The surface that the binder covers on its target, a gamma-glutamylcyclotransferase family protein from Planctomycetaceae, is assembled from helices, strands and loops. Acidic side chains crowd its helical portion, while tyrosines, histidines and a leucine lie nearby.

The target sequence is: MKPNNEKSNIASLIFVYGSLKRGFSLHHHLADHTFIGTAQTLPLYRLFDCGEYPALVDAATDGQCVKGEVYRVSKACQLQLDEVEGVDEGLYERREIRLATPYEDASVQAWFYLHPVAGLKDCGQEWP

The starting design is a 64-residue minibinder: MSAEEIRELMRKTVETMRRDLREIEELLEHSDIGDPDVIRELEFLSRQIRKRANMLAIFIEELQ

All structures and outcomes described here reflect how a computational model sees the interface, and none comes from an experiment. The starting design cannot be placed on the target with confidence. Each mutant is made from, and compared with, the best design so far, called the template, and mutations always refer to the binder.

T13V ranks better than the starting design and becomes the template. The binder now takes a defined position, with V13 in helix 1 resting against target E89. Valine replaces the threonine hydroxyl with a methyl group, which plausibly suits the nonpolar stem of the glutamate.

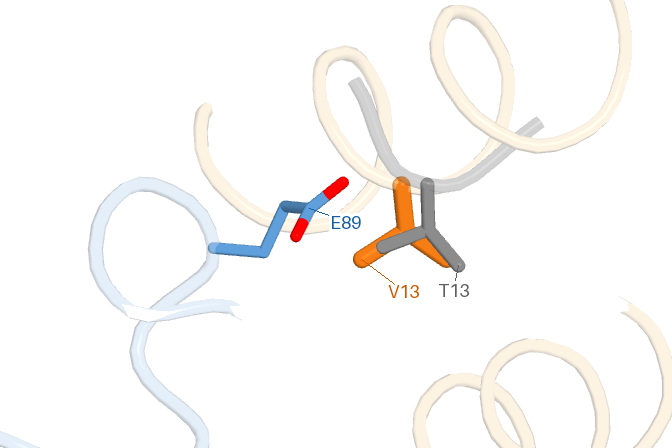
T13V beside target E89, with the old side chain in gray, the new one in orange and the target in blue. These views use one predicted model apiece and draw its polar contacts as dashes; the text goes by what most predictions agree on, which may be fewer bonds.

R19N+R47I+R52N is expected to hurt and is set aside. In the template, binder R19 forms a salt bridge with target E83, while binder R52, in helix 2, pairs with E89 and hydrogen-bonds to the E83 backbone. Binder R47 only grazes target S25 and L26. The mutant has no reliable placement, probably because two acidic residues lose their partners, although the mutations are not tested separately.

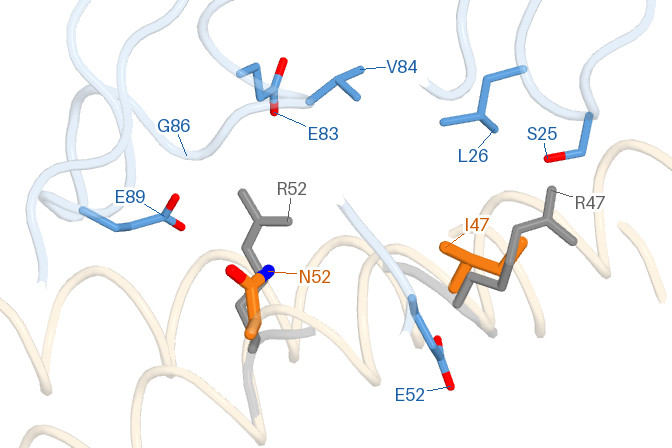
R47I and R52N laid onto the template's pose, with target residues including S25, L26, E83 and E89.

N54V is expected to help, and it is carried forward. The helix 2 asparagine donates or accepts a hydrogen bond at target Y53, whereas valine lies against both E52 and Y53 of the target. Nonpolar contact may serve this loop better, and valine is also somewhat more at home in a helix.

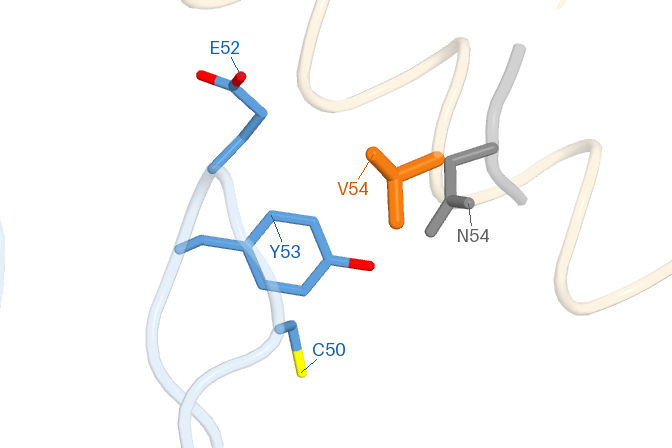
N54V with target C50, E52 and Y53.

L9N+M55F ranks far better and gives the next template. Binder M55 touches target E89 and L91, but F55 settles among L91, Y92, Y113 and H115. Binder position 9 keeps its contact with target E89 and gives up G90. Elsewhere in the binder, K12 gains target E89, and F59 gains target L91 as K51 loses it. An aromatic ring filling a largely aromatic patch is the likeliest explanation, though L9N may contribute.

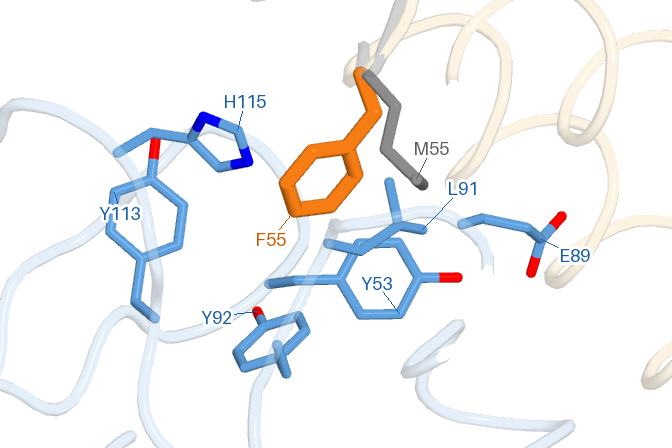
M55F among target L91, Y92, Y113 and H115.

R47Q+V54F+E62Q ranks far worse, leaving the template unchanged. Beforehand, binder R47 and V54 only brush target S25 and C50, respectively, and binder E62 hydrogen-bonds to target H115. Afterwards the model cannot settle on an arrangement. Added bulk at position 54 or the altered charges could be responsible, but these sparse contacts do not decide the matter.

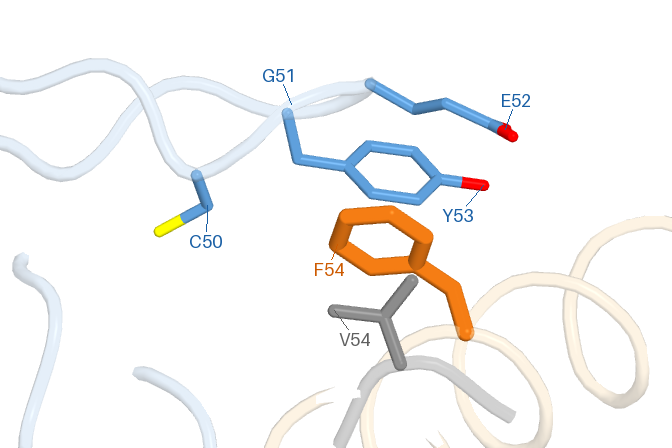
V54F beside target C50, G51, E52 and Y53.

K12G+Q48F+K51G is expected to hurt greatly and is discarded. Binder K12 lies along target D88 and E89 and hydrogen-bonds to the D88 backbone. Binder Q48 and K51 both bond to the backbone of target V84, and K51 also meets Y53 and forms a salt bridge with E85. The mutant's position is uncertain, perhaps because these interactions are removed while two glycines loosen the helices.

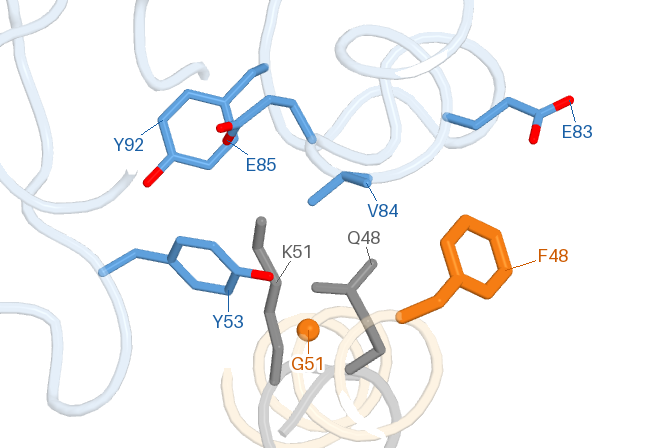
K51G and Q48F with target Y53, E83, V84, E85 and Y92.

With R40S+I58L+F59W, the design ranks far worse, and the template stands. Binder R40 originally leans on target F24, I58 on target H115, and F59 on target L91 and H115. No dependable complex emerges for the mutant. Since leucine and tryptophan are still hydrophobic, the patch may be sensitive to shape, although R40S cannot be excluded.

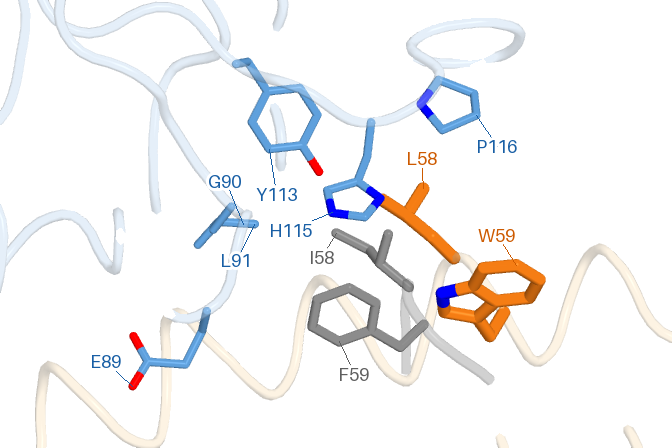
I58L and F59W near target L91, Y113, H115 and P116.

E41D+R47L+F55Y also ranks far worse and is dropped. In the template, binder E41 hydrogen-bonds to target H29, R47 skims target S25, and F55 occupies the aromatic patch; the mutant's contacts cannot be assigned. The shorter aspartate may fall short of H29, or the tyrosine hydroxyl may be buried without a partner.

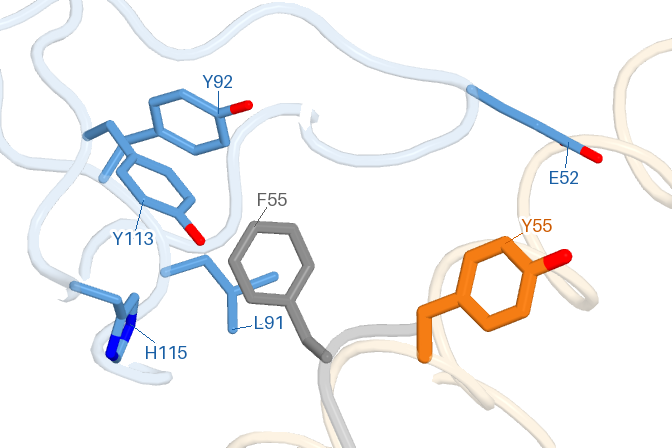
F55Y laid onto the template's pose, with target L91, Y92, Y113 and H115.

R47Q+K51M+E62Q ranks better and is adopted as the template. Binder position 51 gives up its salt bridge to target E85 and its bond to V84. Methionine instead nestles against target Y53, E85 and Y92, with a backbone hydrogen bond to Y53. Binder Q62 retains the bond to target H115 and adds contact with P116, while Q47 remains peripheral, near target Y53. Binder F55 and I58 also reach target C50, and binder T16 gains packing against target E89.

Because R47Q and E62Q fare poorly alongside V54F, K51M is a plausible source of the gain, though it is never tested alone. Unlike glycine, methionine preserves a long side chain that can fill the space between the tyrosines.

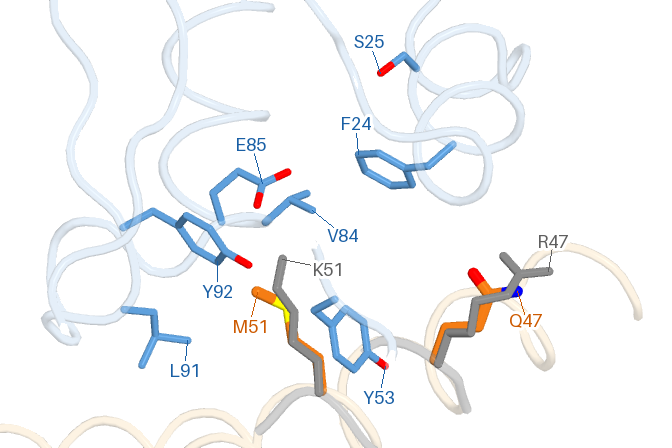
K51M and R47Q with target residues including S25, Y53, E85 and Y92.

I33V ranks about the same and is not retained. Neither residue in this binder loop makes a lasting contact with the target, so the loss of one carbon presumably goes unnoticed at the interface.

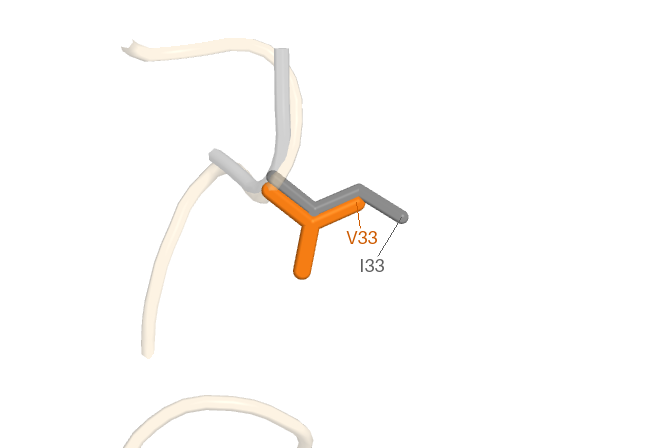
I33V, with no target residue close enough to be drawn.

R40Q is expected to make little difference, and the template keeps its arginine. Glancing contacts with target H28 and H29 give way to a hydrogen bond and closer packing with H28. An additional bond here evidently need not improve the design, possibly because it only replaces bonds to water.

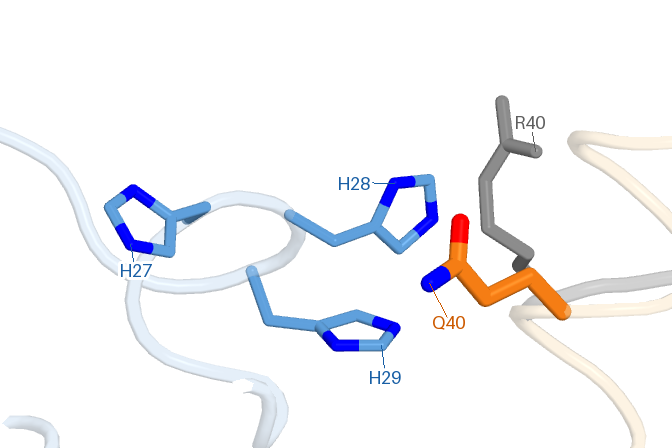
R40Q beside target H27, H28 and H29.

F59M is expected to hurt substantially and is rejected. The binder's phenylalanine covers target L91 and H115, whereas the methionine mutant finds no well-defined position. This single mutation suggests that hydrophobicity is insufficient here and that a flat, rigid ring matters.

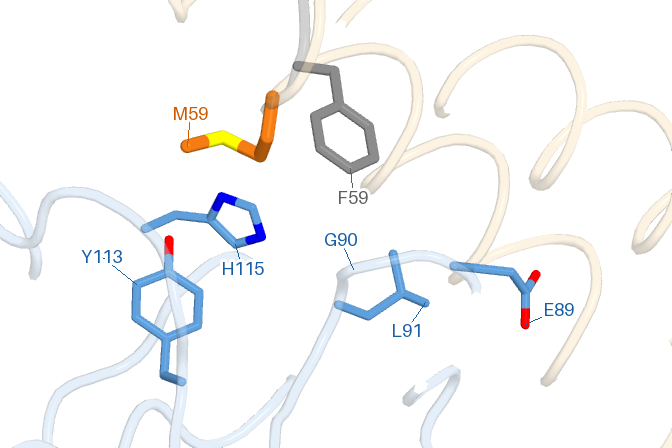
F59M laid onto the template's pose, near target L91, Y113 and H115.

E26R+H30Y+V54F leaves the ranking essentially unchanged and is not taken up. Binder positions 26 and 30, in helix 1, have no persistent target contact before or after. Binder F54 extends the valine's contact with target Y53 to C50 and G51, but binder F55 and I58 lose C50, so the changes may cancel. Phenylalanine is thus tolerated in this setting, and its bulk alone is an incomplete explanation for R47Q+V54F+E62Q.

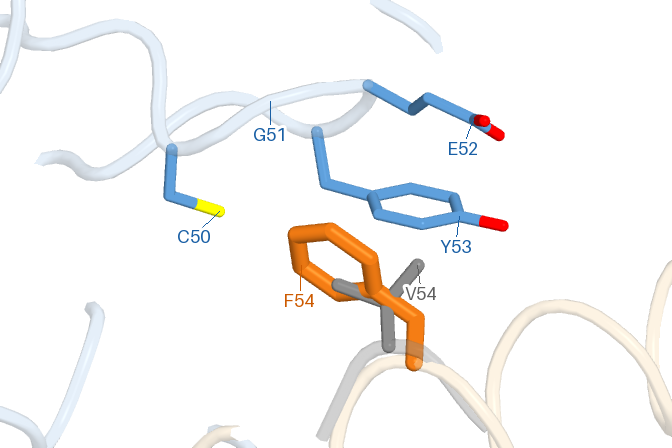
V54F with target C50, G51, E52 and Y53.

D37L ranks far worse, so aspartate stays. Neither side chain at this helix 2 position steadily touches the target, yet binder M51 loses its backbone bond to target Y53, and binder F55 and I58 lose target C50. Direct contacts do not explain the result. The aspartate may stabilize the beginning of its helix and thereby help position the residues farther along.

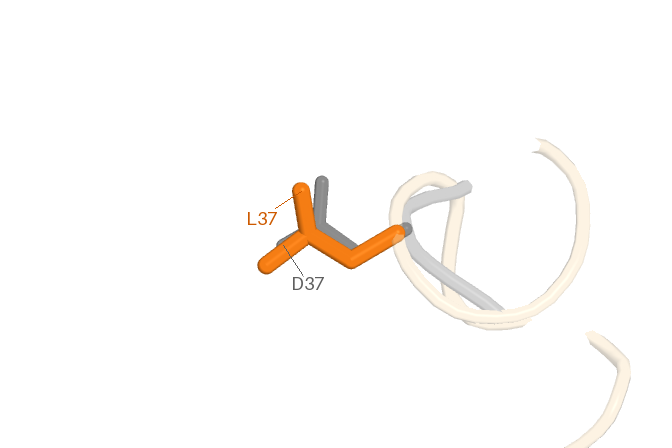
D37L, with the old binder laid onto the new pose and no target residue near enough to be drawn.

N9Q+F44R+R52M is expected to hurt severely and is not kept. Binder N9 contacts target E89 and binder F44 covers target V84, while binder R52 bonds to the E83 and V84 backbones and pairs with E89. The mutant cannot be reliably placed. Methionine cannot reproduce that polar network, and arginine probably suits V84 poorly, but their separate effects are unknown.

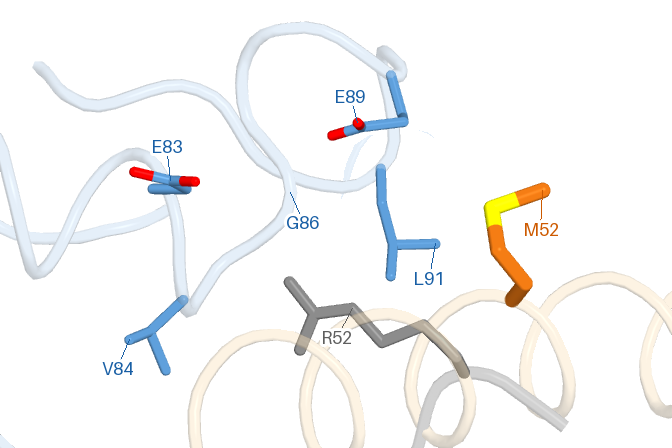
R52M with target E83, V84, G86, E89 and L91.

T16N ranks far worse, and threonine is retained. Binder T16, in helix 1, both hydrogen-bonds to target E89 and presses against it; with asparagine, the complex is no longer well defined. Asparagine can also donate a hydrogen bond, so the reach and branched shape of threonine appear to matter.

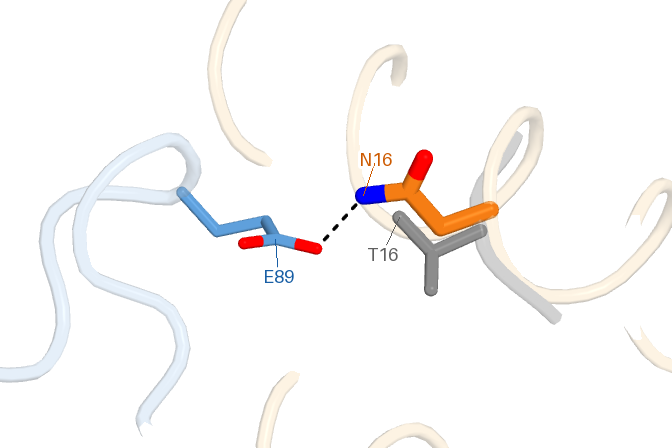
T16N beside target E89.

The best design overall is therefore L9N+T13V+R47Q+K51M+N54V+M55F+E62Q, which ranks far better than the start and has a confidently predicted interface. Its sequence is: MSAEEIRENMRKVVETMRRDLREIEELLEHSDIGDPDVIRELEFLSQQIRMRAVFLAIFIEQLQ

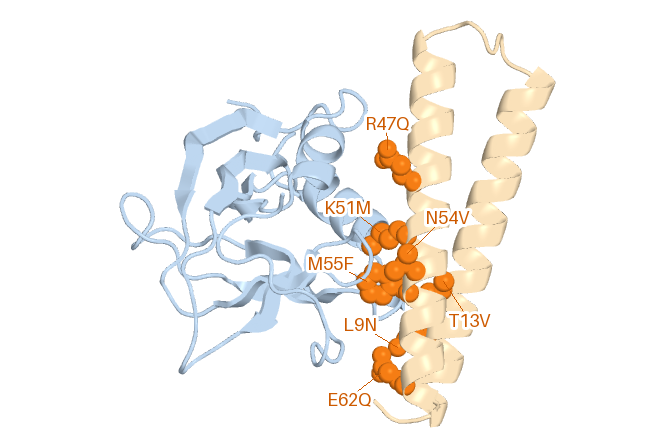
The final complex, with the target in pale blue, the binder in pale orange and the side chains that differ from the start as orange spheres.

Taken together, the predictions favor a binder that presents a closely fitted hydrophobic face on helix 2. Methionine at 51 lies against target Y53 and Y92, and valine at 54 against Y53. Phenylalanine at 55 fills the patch formed by target L91, Y92, Y113 and H115, supported by isoleucine at 58 and phenylalanine at 59. The target's acidic stretch is met by arginines at binder positions 19 and 52, paired with E83 and E89, and by lysine at 12, paired with D88. Compact, branched valine at 13 and threonine at 16 complete the surroundings of target E89.

The evidence is most direct for binder V13, T16, D37, V54 and F59, each examined by a single mutation; the other preferences are inferred from combined mutations and contacts. The predictions argue against replacing the ring at 59 with methionine, T16 with asparagine or D37 with leucine, even though D37 lies outside the interface. More tentatively, they disfavor removing the paired arginines, adding a hydroxyl to F55 and introducing glycine into the contacting helices.